The target is a putative amidase domain-containing protein from Eubacteriales.

Target sequence: MKNSGFYIMEYNREKAVEYAAKWAFSRNPQYYNFDKLGGDCTNFVSQVIFAGGGVMNYTPVYGWYYLSAQKRTASWTGVNYLYNFLTSNKGSGPFAEQVDAKDIKPGDIIQLSFGGAPNYNHSLVVVKVGLKSSAENIYIAAHTEDRFDYPLTNYSWSDIRYLHICGIRKNL

Starting nanobody, numbered sequentially along the chain: QLQLVESGGGLVQAGGSMRLSCAASGSVIFRYSGWHRQAPGKQRELVAAIYSEGTVYDDSVKGRFTISRDNTKNTVYLQMNSLKVEDTAVYYCARMRLSRDSRSYWGQGTQVTVSS

A model of the two together, with the target as the first chain:
Amino acid sequence: MKNSGFYIMEYNREKAVEYAAKWAFSRNPQYYNFDKLGGDCTNFVSQVIFAGGGVMNYTPVYGWYYLSAQKRTASWTGVNYLYNFLTSNKGSGPFAEQVDAKDIKPGDIIQLSFGGAPNYNHSLVVVKVGLKSSAENIYIAAHTEDRFDYPLTNYSWSDIRYLHICGIRKNL
Amino acid sequence: QLQLVESGGGLVQAGGSMRLSCAASGSVIFRYSGWHRQAPGKQRELVAAIYSEGTVYDDSVKGRFTISRDNTKNTVYLQMNSLKVEDTAVYYCARMRLSRDSRSYWGQGTQVTVSS
Repeated sequence: MKNSGFYIMEYNREKAVEYAAKWAFSRNPQYYNFDKLGGDCTNFVSQVIFAGGGVMNYTPVYGWYYLSAQKRTASWTGVNYLYNFLTSNKGSGPFAEQVDAKDIKPGDIIQLSFGGAPNYNHSLVVVKVGLKSSAENIYIAAHTEDRFDYPLTNYSWSDIRYLHICGIRKNL
Repeated sequence: QLQLVESGGGLVQAGGSMRLSCAASGSVIFRYSGWHRQAPGKQRELVAAIYSEGTVYDDSVKGRFTISRDNTKNTVYLQMNSLKVEDTAVYYCARMRLSRDSRSYWGQGTQVTVSS
């Protein structure tokens, strides 16, 4: 029997943004609160992606999953680990491309480096893109500090990358 | 000094209605206005918000609660219909200015108690 492949589901950007709005100023009790352990920004972004996609990748070590604080992948809570997972994922779950600001959409991910690439420090989720496709028209949600509908340009950064979620792979 | 003043809470029977108000001092324009609630022993959670792309509602209140805004009074409202005992909580208004200082401002909270 031929091994089943994947089919690609559409990332539900409306549900992703609804999740971000719901939890931007609080913490979902189904997840550990990492505020005191280096920050909650990537944990929050992973939750938003999961709300829009519904599929984790359970590959040990290199996947993207959360079962508990003690049983999660580094990619669920780590800025650079999330980037590496999303941009290299050939298996189940979300996958992304690095793009320019003009191609970003609500529910997509932005990561900031405050000290310069390749050391990225902060993960953000996009909640609005205005008519002009530039950083000045992007609004985000984030944890630590809690933000919703916050102008991207209120941050200062040395480097920035834009991750467009292309879809969600699900086993046939 | 920007202040948010919440009003309209109190005691109501299950099935009843109540309207909460959150007035802001001054002539400040807000980008975000939201209602959050915190029941005893629970985390604060979003109930409803108005932001630049429209409105958002928690699933537990969709169809029963309506958020609205009156810019002439600089006030945001939460109309709560078909109230349930599980809606009992302290309700907080949170608002964010249109300016570059996009810090969240929170009201003092108003108690809503729904009796069976």

All structures and binding outcomes here are predicted, and none has been measured.

The first mutant, S99E in the binder's CDR3, is predicted to impair binding. S99 has no stable contact with the target, and with glutamate there the nanobody cannot be placed reliably, so the contacts offer no explanation. The starting design remains the parent sequence, on which new substitutions are made.

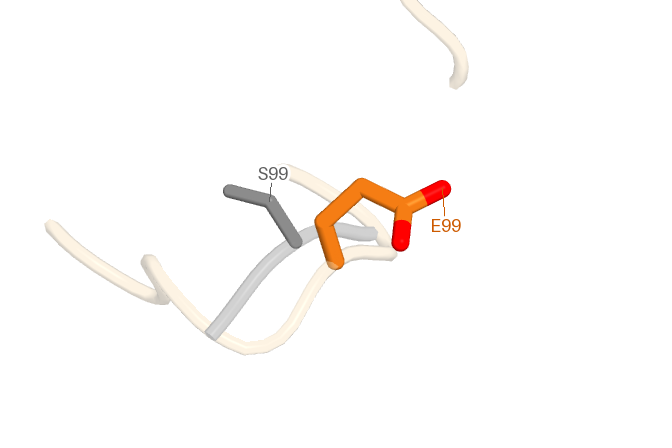
Binder S99E, with the old side chain gray and the new one orange; target residues, blue in close-ups, are too distant to appear. In every panel, a dashed line is a polar contact in that particular model; the text goes by what most predictions agree on, which may be fewer bonds.

Y51W, in CDR2, is expected to enhance affinity. Tyrosine rests against target F148 and D149; tryptophan keeps both and also reaches target V17 and V127, while binder V56 loses touch with target E18. The larger indole probably covers this hydrophobic patch more fully. W51 enters the parent sequence.

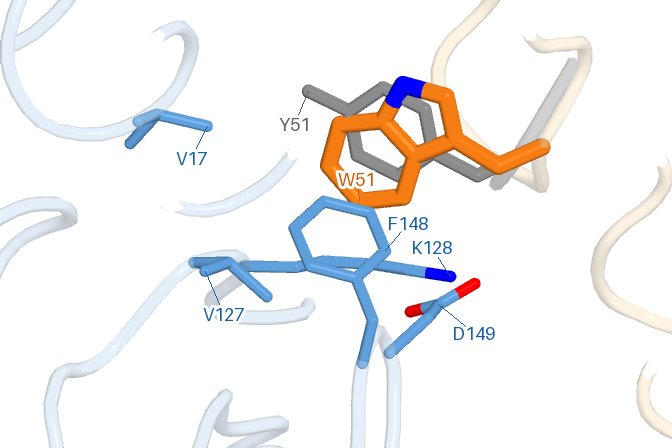
Binder Y51W with target V17, V127, K128, F148 and D149.

For Y32F/S99T, the predicted effect is strongly negative. In the parent sequence, Y32 of CDR1 lies against target F25 and F148, while S99 only grazes target Y150 and N154. The mutant has no dependable binding mode, and the missing hydroxyl at 32 cannot be judged apart from the added branch at 99. Neither substitution is kept.

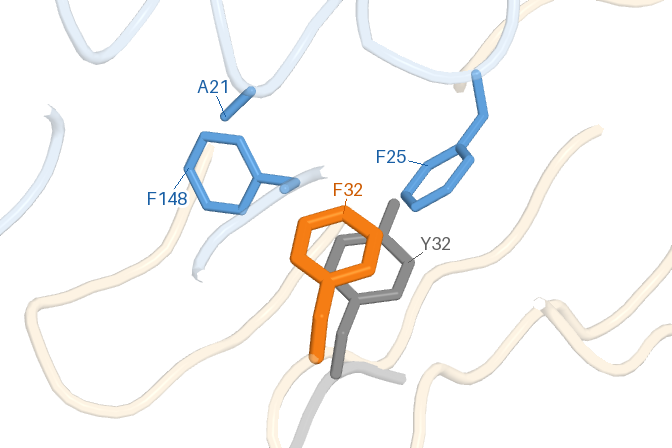
Binder Y32F with target A21, F25 and F148.

L98V/S102G, in CDR3, comes out ahead in the prediction. Position 98 has no lasting target contact as either residue. S102 skims target E145, D146 and R147, whereas G102 forms a backbone hydrogen bond to R147. Glycine may let the loop settle closer, though its effect is not isolated. Both substitutions carry forward.

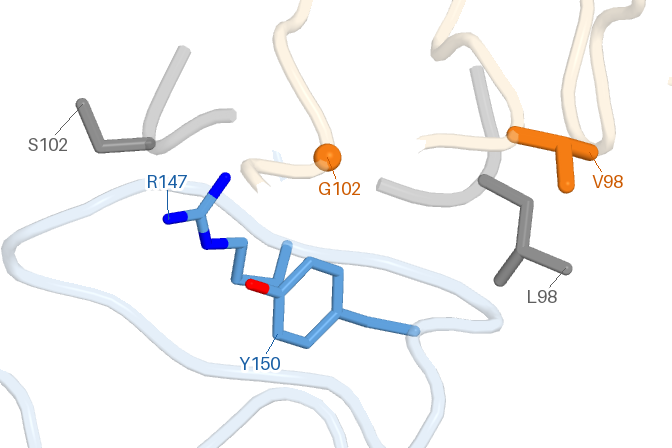
Binder L98V/S102G with target R147 and Y150, the old binder overlaid on the new pose.

S99E, now made on the updated parent sequence, leaves predicted binding about the same. Serine here makes a backbone hydrogen bond to target N154, and glutamate holds no steady contact. That bond seems dispensable, and the earlier penalty apparently depends on the surrounding sequence. S99 stays.

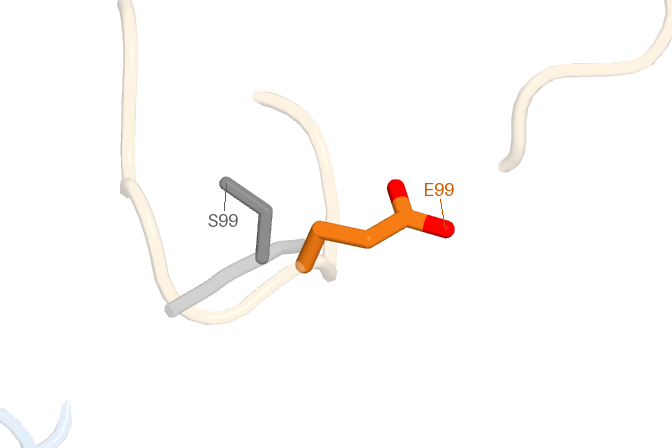
Binder S99E, with no target residue near enough to draw.

D101G/S104P is predicted to boost binding. The backbone hydrogen bond from position 101 moves from target R147 to Y150, and proline sits against target F25 as serine does. Binder E53 gains a salt bridge to target K128 as binder S52 loses its hydrogen bond there. Target N154 picks up a backbone hydrogen bond from binder V98 and packing from R100. A flexible glycine and a rigid proline may together reshape CDR3 to suit this surface. Both join the parent sequence.

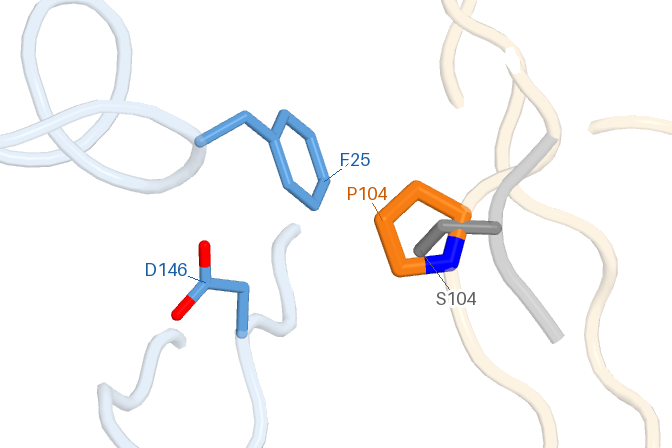
Binder S104P with target F25 and D146.

R31Y, in CDR1, is expected to reduce affinity sharply. Although close to the positive target K128, R31 packs against target Y139 and D149, forms a salt bridge with D149 and hydrogen bonds to its backbone. Tyrosine yields no credible complex, plausibly because a neutral ring cannot replace that charge pairing. R31 is retained.

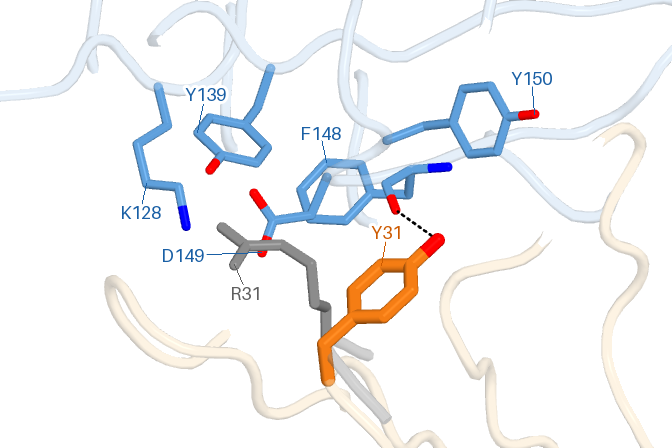
Binder R31Y with target K128, Y139, F148, D149 and Y150.

Y32S/V56T comes out far behind in the prediction. Y32 normally meets target F25 and F148, and V56 meets target A21, but the mutant's placement is uncertain. Both substitutions make a packing surface more polar, and either could be responsible. The parent sequence stands.

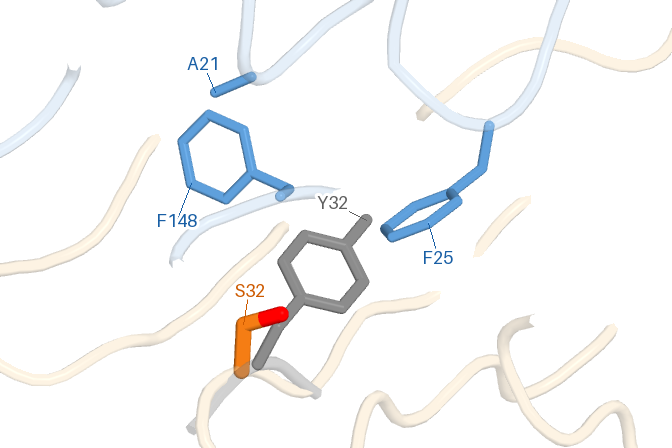
Binder Y32S, overlaid on the parent's pose, with target A21, F25 and F148.

With V98W/S99E, the predicted effect is neutral. W98 keeps the backbone hydrogen bond to target N154, which needs no particular side chain, and E99 only brushes target Y150 and N154, like S99. Binder H36, Q43 and S52 gain contacts with target F25, P29 and K128, respectively, without a net benefit. The mutant is set aside.

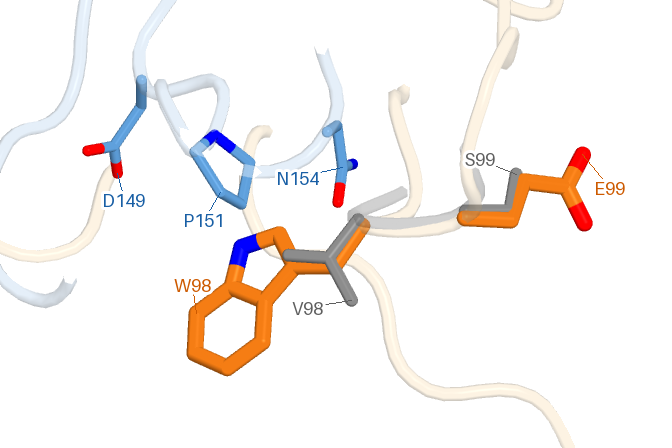
Binder V98W/S99E with target D149, P151 and N154.

S52A/G101R is predicted to diminish binding greatly. S52 hydrogen bonds to target D149 through side chain and backbone, while alanine has no stable contact. R101 gives up glycine's backbone bond to target Y150 and merely skims it and R147. Binder W51 shifts from target V17, V127 and D149 toward A21, and binder E53 ends up near the like-charged D149. The lost hydroxyl could unseat CDR2, or the bulky arginine could displace the binder. Both are dropped.

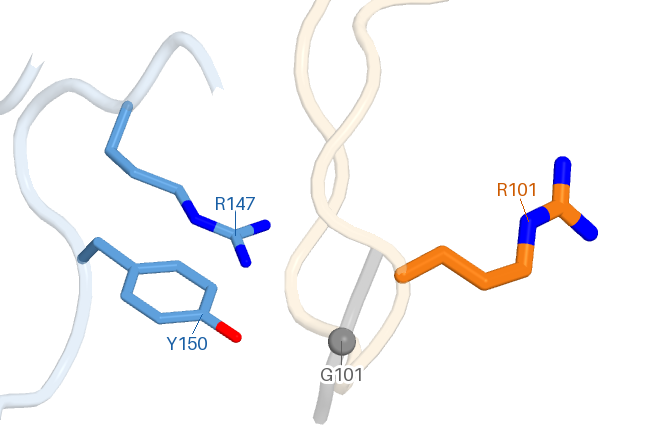
Binder G101R with target R147 and Y150.

The prediction puts R100L behind the parent sequence. Arginine lies along target N154 and hydrogen bonds to target S156; leucine hardly reaches N154. Binder M96 also loses its packing with target F25 and R147, and at target K128 a hydrogen bond from binder S52 replaces the E53 salt bridge. A shorter, nonpolar side chain seems ill suited to this polar edge. R100 stays.

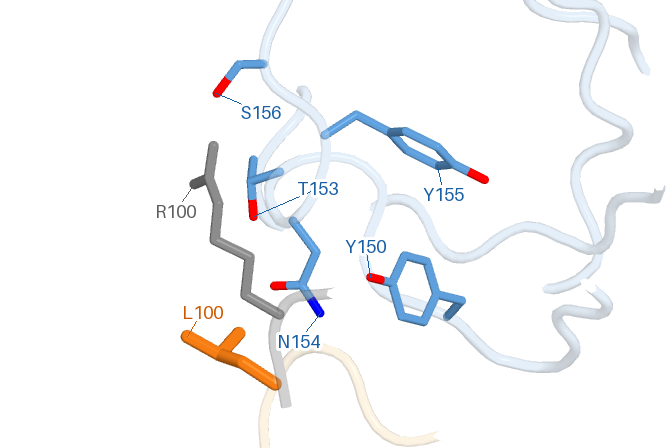
Binder R100L with target Y150, T153, N154, Y155 and S156.

M96S, in CDR3, is predicted to improve binding. Methionine touches target F25, R147 and Y150, and serine only F25. Binder G101 gains a backbone hydrogen bond to target R147, and S52 trades a hydrogen bond to target D149 for one to K128. The binder's E53 salt bridge and V98 backbone bond disappear. These exchanges do not clearly explain the gain, though a smaller residue may give the loop room to settle. S96 is adopted.

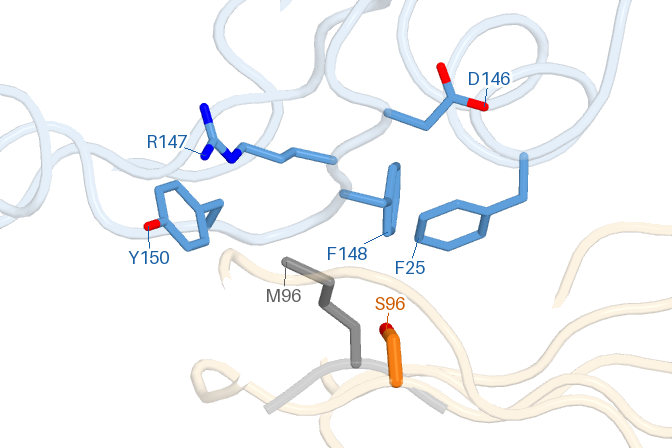
Binder M96S with target F25, D146, R147, F148 and Y150.

A large drop in affinity is expected for Y32P/G102H. Beforehand, Y32 contacts target F25 and F148, and G102 lightly touches target F25, D146 and Y150; afterwards, no trustworthy pose emerges. Proline may distort the CDR1 backbone, or histidine may crowd CDR3. Neither carries forward.

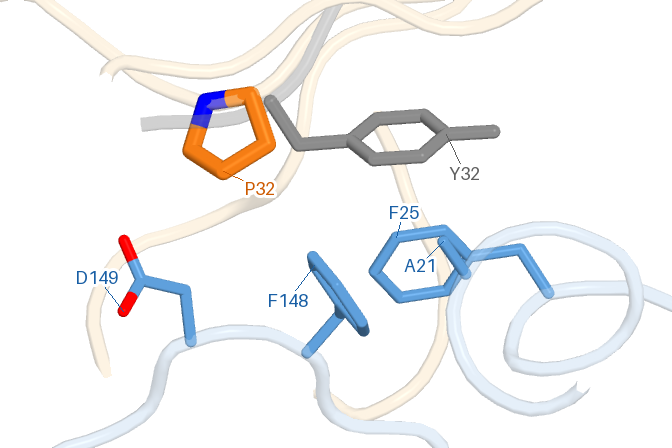
Binder Y32P, overlaid on the parent's pose, with target A21, F25, F148 and D149.

For R97S/R100K, the predicted effect is positive. Neither CDR3 position holds a steady target contact in the current parent sequence or the mutant, but binder S52 regains its hydrogen bond to target D149. The benefit is presumably indirect, perhaps through loop shape or reduced positive charge. Both substitutions are kept.

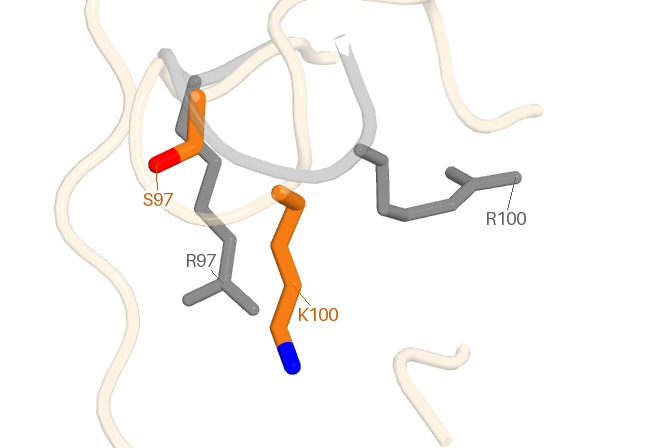
Binder R97S/R100K, with no target residue near enough to draw.

Y32T comes out about level in the prediction. Threonine keeps the contact with target F148 but loses F25. Meanwhile, binder S52 gains a backbone hydrogen bond to target D149, E53 a salt bridge to target K128, and P104 a contact with target D146, which may compensate. An aromatic ring at 32 therefore appears optional in this background, and its loss alone is a doubtful explanation for the earlier serine and proline results. Y32 remains.

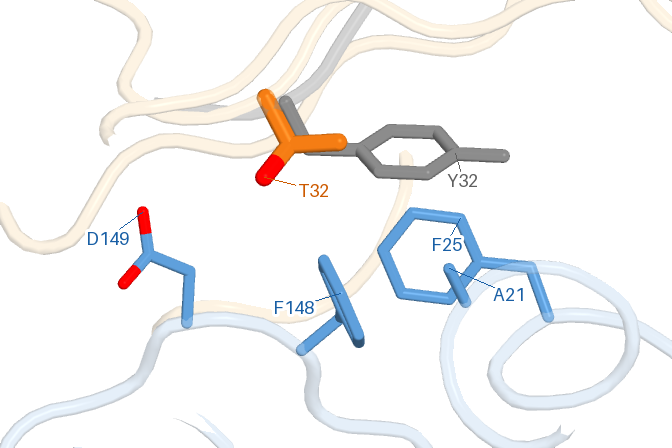
Binder Y32T with target A21, F25, F148 and D149.

The best design is Y51W/M96S/R97S/L98V/R100K/D101G/S102G/S104P. It is predicted to bind far better than the starting nanobody, with a confidently modelled interface.

Final sequence: QLQLVESGGGLVQAGGSMRLSCAASGSVIFRYSGWHRQAPGKQRELVAAIWSEGTVYDDSVKGRFTISRDNTKNTVYLQMNSLKVEDTAVYYCARSSVSKGGRPYWGQGTQVTVSS

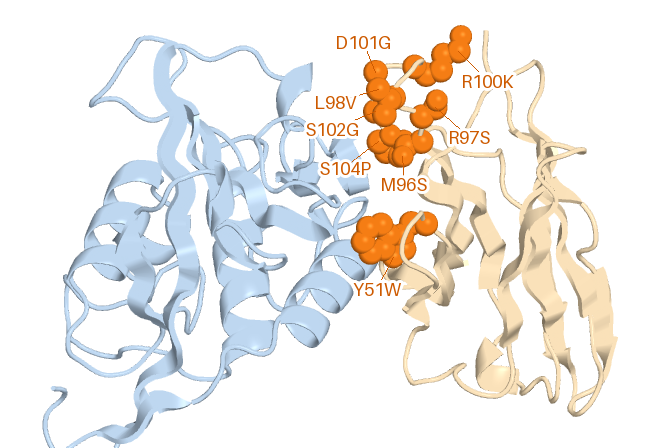
The final complex, with the target pale blue, the binder pale orange and side chains that differ from the start as orange spheres.

Against this target, the predictions favor a large aromatic at binder position 51, where tryptophan spans target V17, V127, F148 and D149. They also favor polar partners for target D149, supplied by the positive R31 and probably the S52 hydroxyl. Target F25 is surrounded by binder Y32, S96, P104 and W106, although threonine is tolerated at 32. Binder D58 and R103 form modelled salt bridges with target K22 and E145, respectively, but no mutant tests them.

In CDR3, the predictions favor a small residue at 96, a long polar side chain at 100, and a loop with glycines at 101 and 102 and proline at 104, though those three each arrive in paired substitutions. Positions 98 and 99 appear more permissive. The substitutions to avoid, each predicted to weaken binding by itself, are R31Y and R100L, and S99E offers no gain in any background tried. S52A/G101R, Y32F/S99T, Y32S/V56T and Y32P/G102H are strongly disfavored as pairs, with the share of each substitution unresolved.